Reading a minibinder interface on a TerB family protein

A methionine at the start of a target helix, just past a proline, is the landmark of this site, met by both the first and second helices of an 85-residue minibinder. The target is a TerB family tellurite resistance protein from Rhodocytophaga. All structures and binding outcomes here are computer predictions, not measurements.

Target sequence: MNPLDHLSKKGKSYIKQLLQVAMADGQLDEKEFKNLMNTAHRFDFSEEEVLQIRHNLDTIPFTPPTGTKDTFHLIFDLAWMMMVDGHVYEKEMLMCENLAMRLGFAPEMVADLVGFIKQNIAVGATADETYQKLEKML

Starting binder: SSDDFPRKMKTKEGLIRFIDDLLLLAKVLRKRSKSKKDKKRLKELIEELKSLKKEAETANAKERKEIVKQSINILGEIAIIFINQ

In silico complex, binder last:
Amino acid sequence: MNPLDHLSKKGKSYIKQLLQVAMADGQLDEKEFKNLMNTAHRFDFSEEEVLQIRHNLDTIPFTPPTGTKDTFHLIFDLAWMMMVDGHVYEKEMLMCENLAMRLGFAPEMVADLVGFIKQNIAVGATADETYQKLEKML
Amino acid sequence: SSDDFPRKMKTKEGLIRFIDDLLLLAKVLRKRSKSKKDKKRLKELIEELKSLKKEAETANAKERKEIVKQSINILGEIAIIFINQ
């Protein structure tokens, strides 16, 4: 009997992706956990359920977001998670360097998208507000 | 600057550069991936991106907006595959 079976497949997969980014250095500090819980509450997940996901990551299959709005929201939340830690800038620089070395290039337009997201986070915009701004500017 | 991405996506050149970035990401990730499932999915995404790039060459403003949205969807899948490496 898997204690996670009552949780939505999309929600579990979503929270798993955020946890993997937040724990990239092997740690999940209190600030990162608090911000992860803001996202988890959208899926009606409790702190206990999120901790169960953390300890059972290998059992959670990938379930992609449906549609562009939800996919953008995931990208926004991933960027947010990287910014919340007191070492967000250092994580981003290391991640960008790692990406360039592992992938053999620096994707300039992808970096521009992440930059757009970061600026909107800095002025207090939500993911929905940021997506609406992007959509209207297209 | 902060509005560079939306501004660049209003042009054919900017959209094509975005698609080319995604193609390169997907191809490199596919070559380095050890998962047969991920390699298969990345091949499908590469084919979709090639189709979107061809469409972008002649897209009007409405079609370009839809191509941007589809490209963002593909970026999301690529990002998830990368995170799970």

The landmark is target Met109. The binder's helix 1 also reaches target Leu113 and Leu134, its helix 2 covers Phe105 and Pro107, and its helix 4 passes Thr68 on the way to Gln17 and Gln20. Every mutation is in the binder, and each mutant is built from and compared with the best design so far.

Problem. What happens when helix 1 of the starting design receives F5N and M9V?

Solution. Predicted affinity falls sharply, and no reliable complex emerges. Binder Phe5 normally lies against target Asp112, Leu113 and Leu134, and binder Met9 against target Leu138. Polar asparagine and short valine probably cover these largely greasy surfaces poorly.

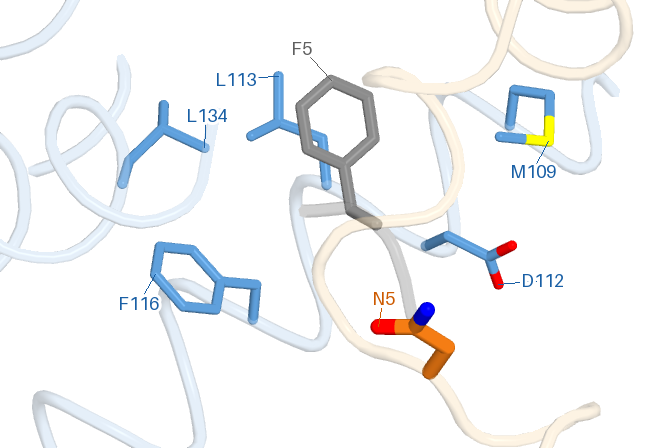
F5N overlaid on the earlier pose near target Leu113 and Leu134, with the old side chain gray, the new one orange and target residues blue. Here and below, any dashes link polar atoms that lie close in one sampled model; a bond that most other predictions lack is treated as absent in the text.

Problem. How does F5A fare together with L29T in helix 2?

Solution. The mutant is predicted to bind worse. Binder Ala5 keeps target Asp112 but cannot reach Leu113 or Leu134, although binder Phe18 picks up Leu113. Position 29 has no lasting target contact either way, so the missing ring is the likelier cause.

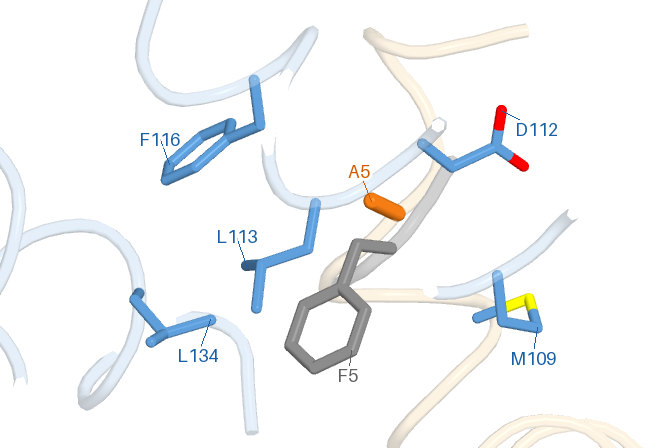
F5A beside target Asp112, Leu113 and Leu134.

Problem. What follows from L24Q in helix 2 and N73D in helix 4?

Solution. Predicted affinity rises, and this becomes the best design so far. Binder Gln24 rests against target Phe105, as leucine did. Binder Asp73 keeps a hydrogen bond to target Thr68, whose hydroxyl suits a carboxylate, but lacks the asparagine's bond to its backbone. These contacts do not explain the gain.

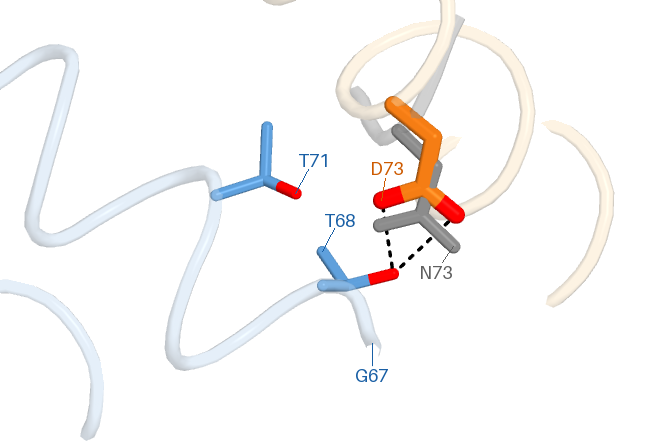
N73D beside target Gly67, Thr68 and Thr71.

Problem. With L24Q and N73D in place, what do F5V and L25Y do?

Solution. Predicted affinity drops steeply, leaving no trustworthy pose. Valine may be too short to span target Leu113 and Leu134 as binder Phe5 does. Binder Leu25 sits between target Leu99 and Pro107, where a rigid tyrosine with a polar tip may fit badly.

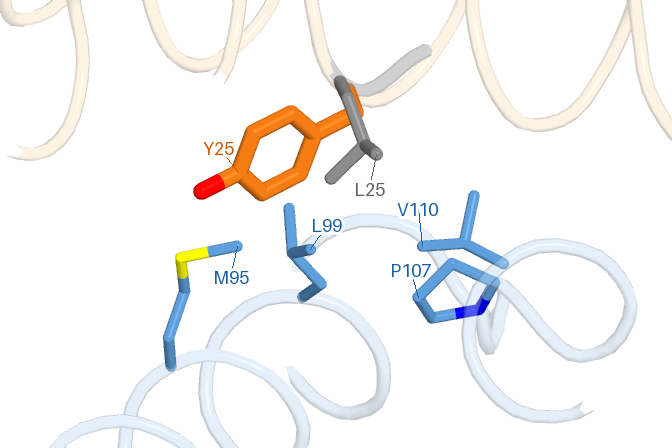
L25Y overlaid on the earlier pose near target Leu99 and Pro107.

Problem. How does the design respond to M9H in helix 1 and R32E in helix 2?

Solution. It is predicted to bind far worse, with no dependable placement. Binder Arg32 lies near the like charge of target Arg102, so glutamate looks attractive on paper. Any benefit may be outweighed by putting polar histidine where binder Met9 meets target Leu138, but the effects cannot be separated.

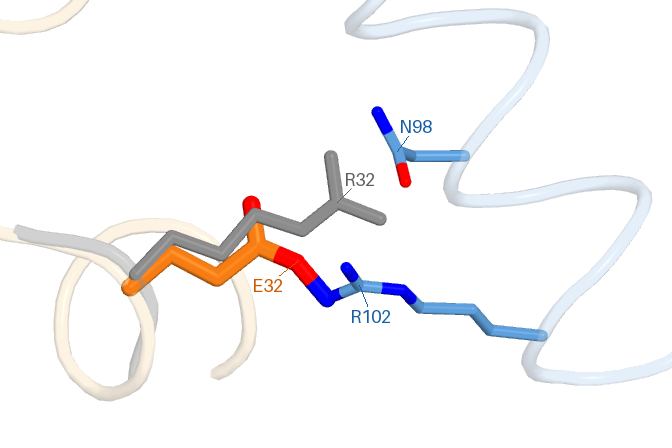
R32E near target Asn98 and Arg102.

Problem. What is the effect of changing binder leucines with L25G and L75I?

Solution. The fall in predicted affinity is large. Binder Gly25 gives up target Leu99 and Pro107 and only grazes Leu103, while binder Gln24 loses target Phe105. In helix 4, binder Ile75 keeps target Ile75 but loses Val110. Thinner hydrophobic packing is a likely cause, and glycine may also loosen helix 2.

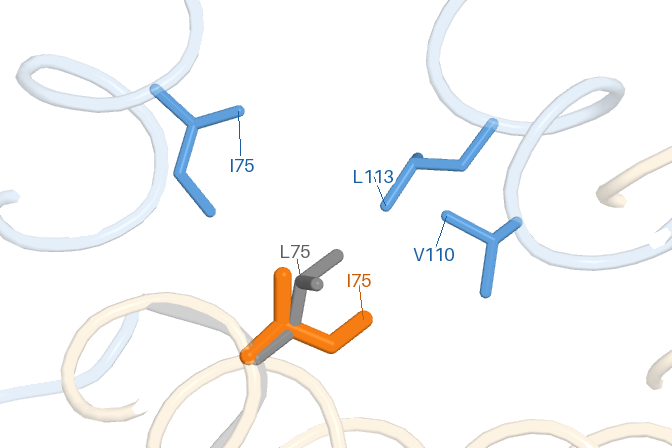
L75I beside target Ile75, Val110 and Leu113.

Problem. What comes of K8T in helix 1 with G14I in helix 2?

Solution. This mutant is predicted to bind much worse, and its position on the target is uncertain. Binder Lys8 lies along target Met109 and forms a salt bridge with Asp112, which short, neutral threonine cannot do. Binder Gly14 just brushes target Met109, so isoleucine may crowd it.

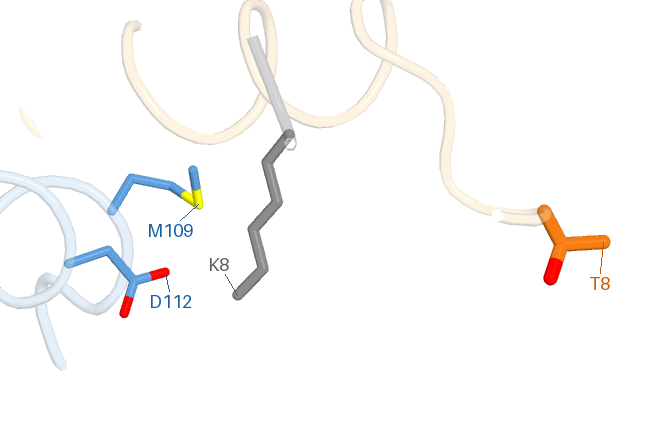
K8T overlaid on the earlier pose near target Met109 and Asp112.

Problem. How do L25M in helix 2 and A79L in helix 4 affect the design?

Solution. The mutant is predicted to bind better and becomes the best design so far. Binder Met25 keeps target Leu99 and Pro107 and adds Leu103 and Phe105, suggesting that a flexible nonpolar chain fills this patch well. Binder Leu79 lightly touches target Ile75, where alanine had no steady contact. Binder Arg32 gains a hydrogen bond to the backbone of target Arg102, and binder Phe82 trades target Met95 for Leu99 and Arg102. Either mutation could contribute.

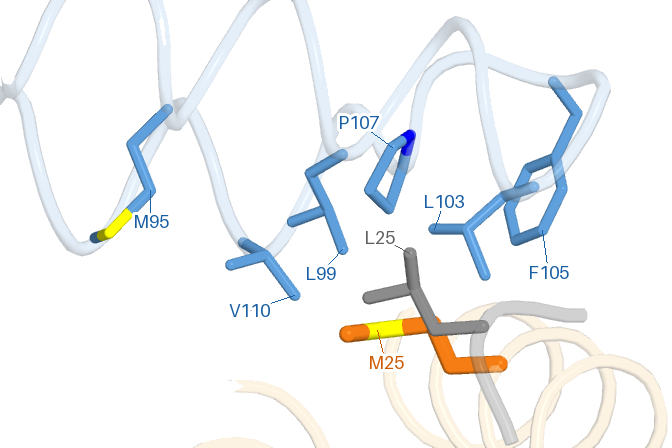
L25M among target Leu99, Leu103, Phe105 and Pro107.

Problem. With L25M and A79L also carried forward, what do K8N and G14S do?

Solution. Predicted affinity falls a long way, and no convincing complex forms. Serine adds little bulk at binder position 14, beside target Met109, while asparagine, like threonine, removes the charge that pairs with target Asp112. That points toward binder Lys8, although Gly14 changes in both mutants too.

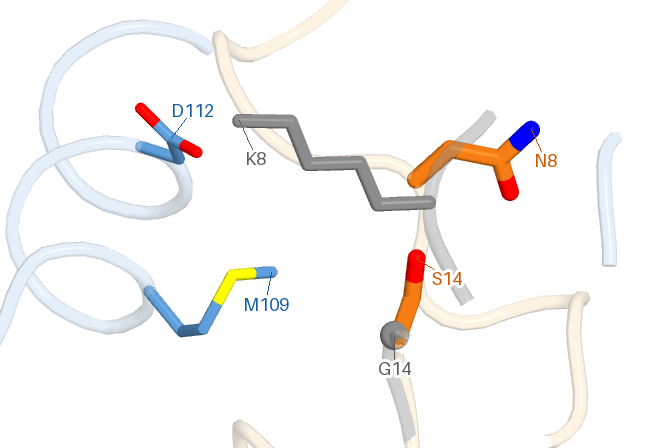
K8N and G14S overlaid on the earlier pose near target Met109 and Asp112.

Problem. What results from R17K and F18W, neighbors in helix 2?

Solution. Predicted affinity holds about level, so neither is kept. Binder Lys17 lies against target Met109 as arginine does. The larger ring of binder Trp18 extends from target Met109 to Val110 and Leu113, yet this wider contact brings no net gain.

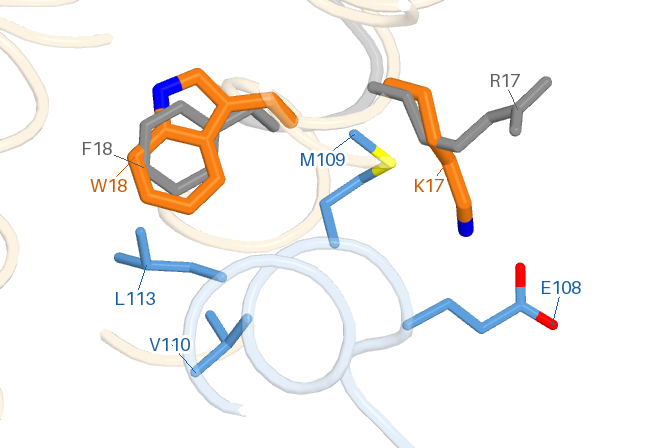
F18W and R17K near target Met109, Val110 and Leu113.

Problem. How does F5L fare alongside I72V in helix 4?

Solution. Predicted affinity falls. Binder Leu5 retains target Asp112 and Leu113 but exchanges Leu134 for Phe116, and binder Asp3 and Met9 lose target Met137 and Leu138, respectively. Binder Val72 still meets target Thr68. Leucine seems to seat helix 1 less well than phenylalanine does.

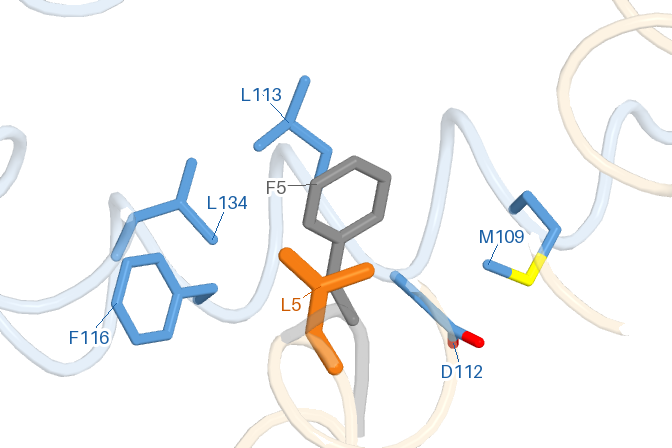
F5L beside target Leu113, Phe116 and Leu134.

Problem. What happens with P6L in helix 1 and D21N in helix 2?

Solution. The mutant is predicted to bind about as well, and is set aside. Binder Leu6 covers target Phe116, Leu134 and Met137, just as proline does. Binder Asn21 preserves the hydrogen bonds to the backbone of target Glu108 and Met109, so that job apparently needs no negative charge.

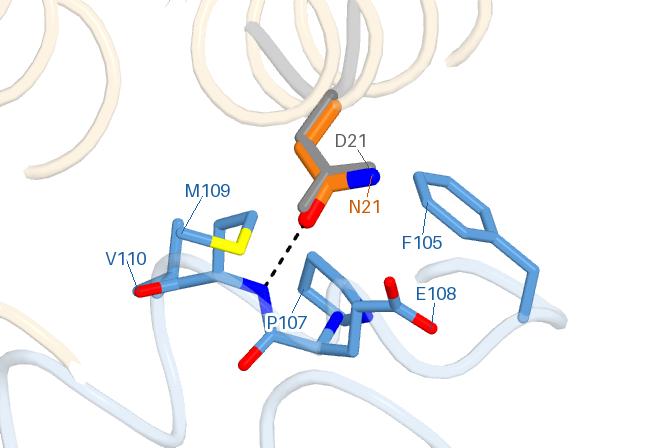
D21N beside target Pro107, Glu108 and Met109.

Problem. What do D3G in helix 1 and Q24W in helix 2 bring?

Solution. The pair is predicted to bind worse. Binder Gly3 loses aspartate's contact with target Met137 and only skims Asp112, Gly115, Phe116 and Gln119. Binder Trp24 meets target Phe105, as glutamine does. Glycine may unsettle the start of helix 1, though tryptophan's bulk could also cost something.

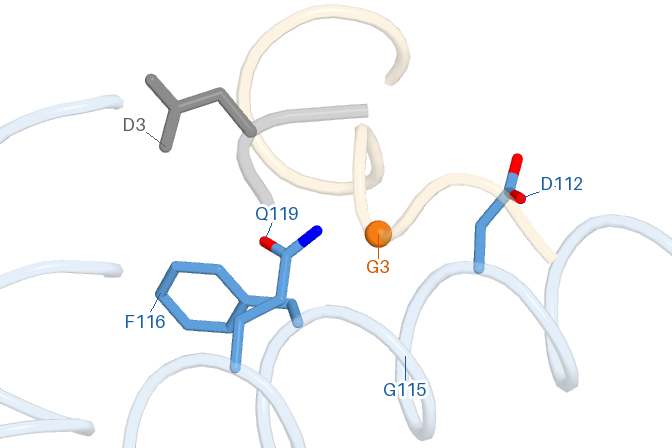
D3G near target Asp112, Gly115, Phe116 and Gln119, with the old binder overlaid on the new pose.

Problem. What if the same positions receive D3E and Q24M?

Solution. Predicted affinity is essentially unchanged, and the best design so far stands. Binder Glu3 keeps aspartate's charge and its contact with target Met137, while binder Met24 stays against target Phe105. Both appear to do their predecessors' jobs.

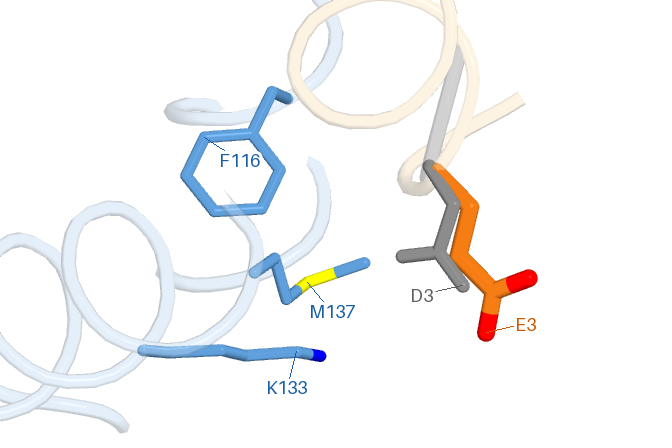
D3E near target Phe116, Lys133 and Met137.

Problem. How does Q24M behave when paired with Q70N in helix 4?

Solution. Predicted affinity stays much the same, so these mutations are not adopted. Binder Met24 again lies against target Phe105, and position 70 has no persistent target contact before or after. The target ring seems to accept a polar or nonpolar flexible neighbor.

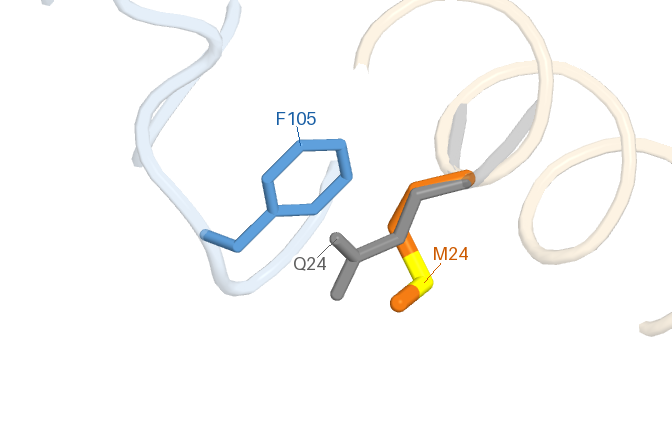
Q24M beside target Phe105.

Problem. What is the outcome of K10W in helix 1 and R32Y in helix 2?

Solution. The mutant is predicted to bind far worse and finds no credible pose. Binder Lys10 lies against target Met137, and binder Arg32 against target Arg102, bonding to its backbone. Stiff rings may be unable to follow these long, flexible chains, and both positive charges are lost.

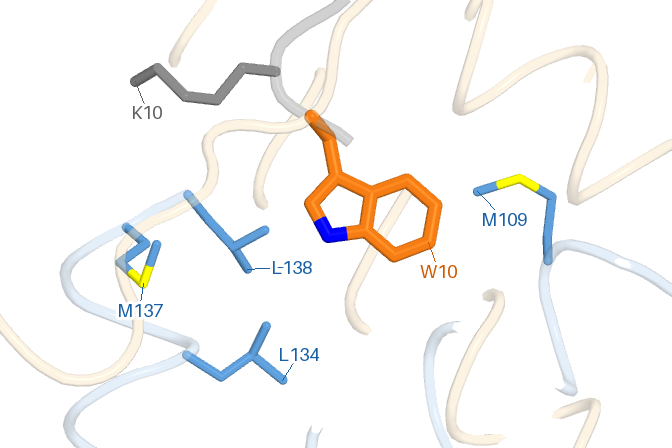
K10W overlaid on the earlier pose near target Met137 and Leu138.

Problem. What follows from F5D in helix 1 with L22M in helix 2?

Solution. Predicted affinity plunges, and the binder has no reliable placement. Aspartate would put a negative charge where binder Phe5 meets target Asp112, Leu113 and Leu134, risking both repulsion and a buried charge. Binder Leu22 only brushes target Val110, making L22M the less obvious cause.

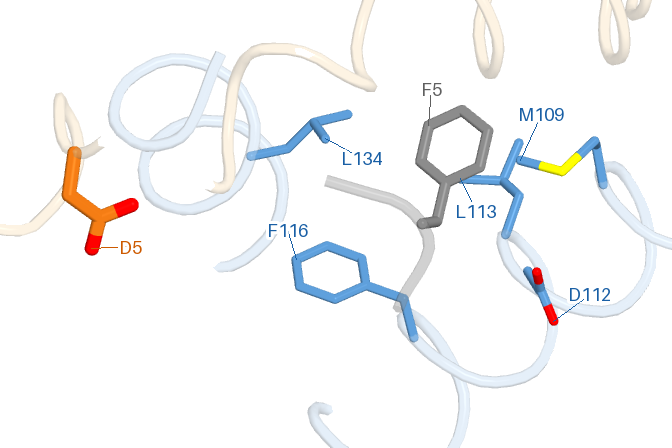
F5D overlaid on the earlier pose near target Asp112, Leu113 and Leu134.

Problem. How do D4E in helix 1 and L75M in helix 4 fare?

Solution. There is no clear change in predicted affinity, and neither is retained. Binder Glu4 touches target Asp112, keeping an acid near that like charge. Binder Met75 holds target Val110 and swaps Ile75 for Leu113, apparently an even hydrophobic trade.

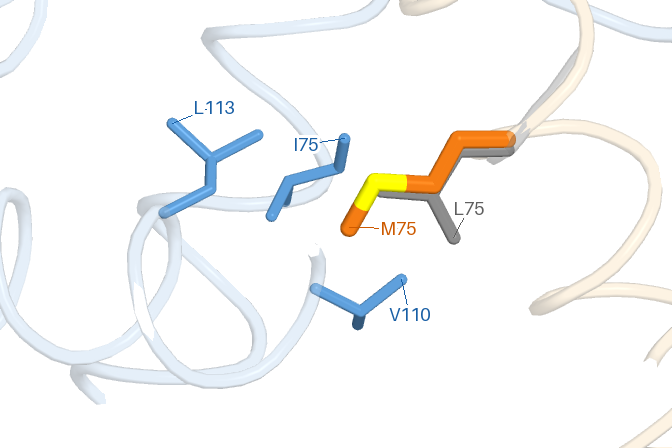
L75M near target Ile75, Val110 and Leu113.

The best design overall carries L24Q, L25M, N73D and A79L. It is predicted to bind far better than the starting design, with a confidently modelled interface.

Final binder: SSDDFPRKMKTKEGLIRFIDDLLQMAKVLRKRSKSKKDKKRLKELIEELKSLKKEAETANAKERKEIVKQSIDILGEILIIFINQ

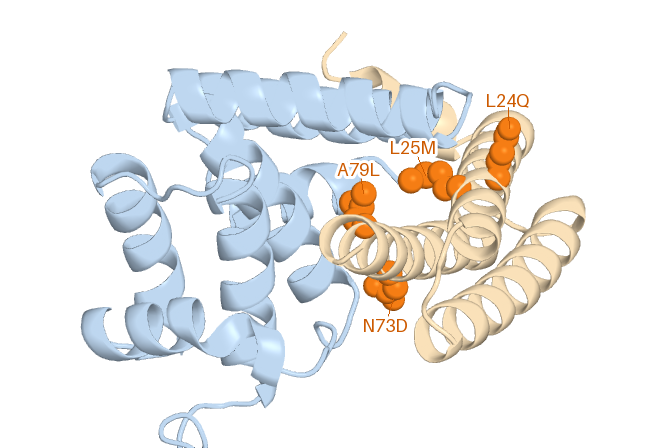
The final complex, with the target pale blue, the binder pale orange and side chains that differ from the start as orange spheres.

Because mutations come in pairs, each position's preference is an inference. The predictions favor phenylalanine at binder position 5, against target Leu113 and Leu134, and methionine at 25, across target Leu99, Leu103, Phe105 and Pro107. They also favor keeping binder Met9 by target Leu138, and binder Lys8 along target Met109 and paired with Asp112.

The predictions accept aspartate or asparagine at binder position 21 for bonding to the target backbone, glutamine or methionine at 24, and leucine or methionine at 75. The favored design has binder Asp73 bonding to target Thr68 and binder Leu79 near target Ile75. Binder Ile80, Ile83 and Asn84 meet the target around Gln17 and Gln20, but are untested.

The predictions argue against smaller or polar residues at binder position 5, glycine or tyrosine at 25, and short polar residues at 8. Replacing binder Lys10, Gly14 or Arg32 also looks risky. Overall, they favor well-fitted nonpolar side chains on the target's greasy patches, with hydrogen bonds and a complementary charge alongside.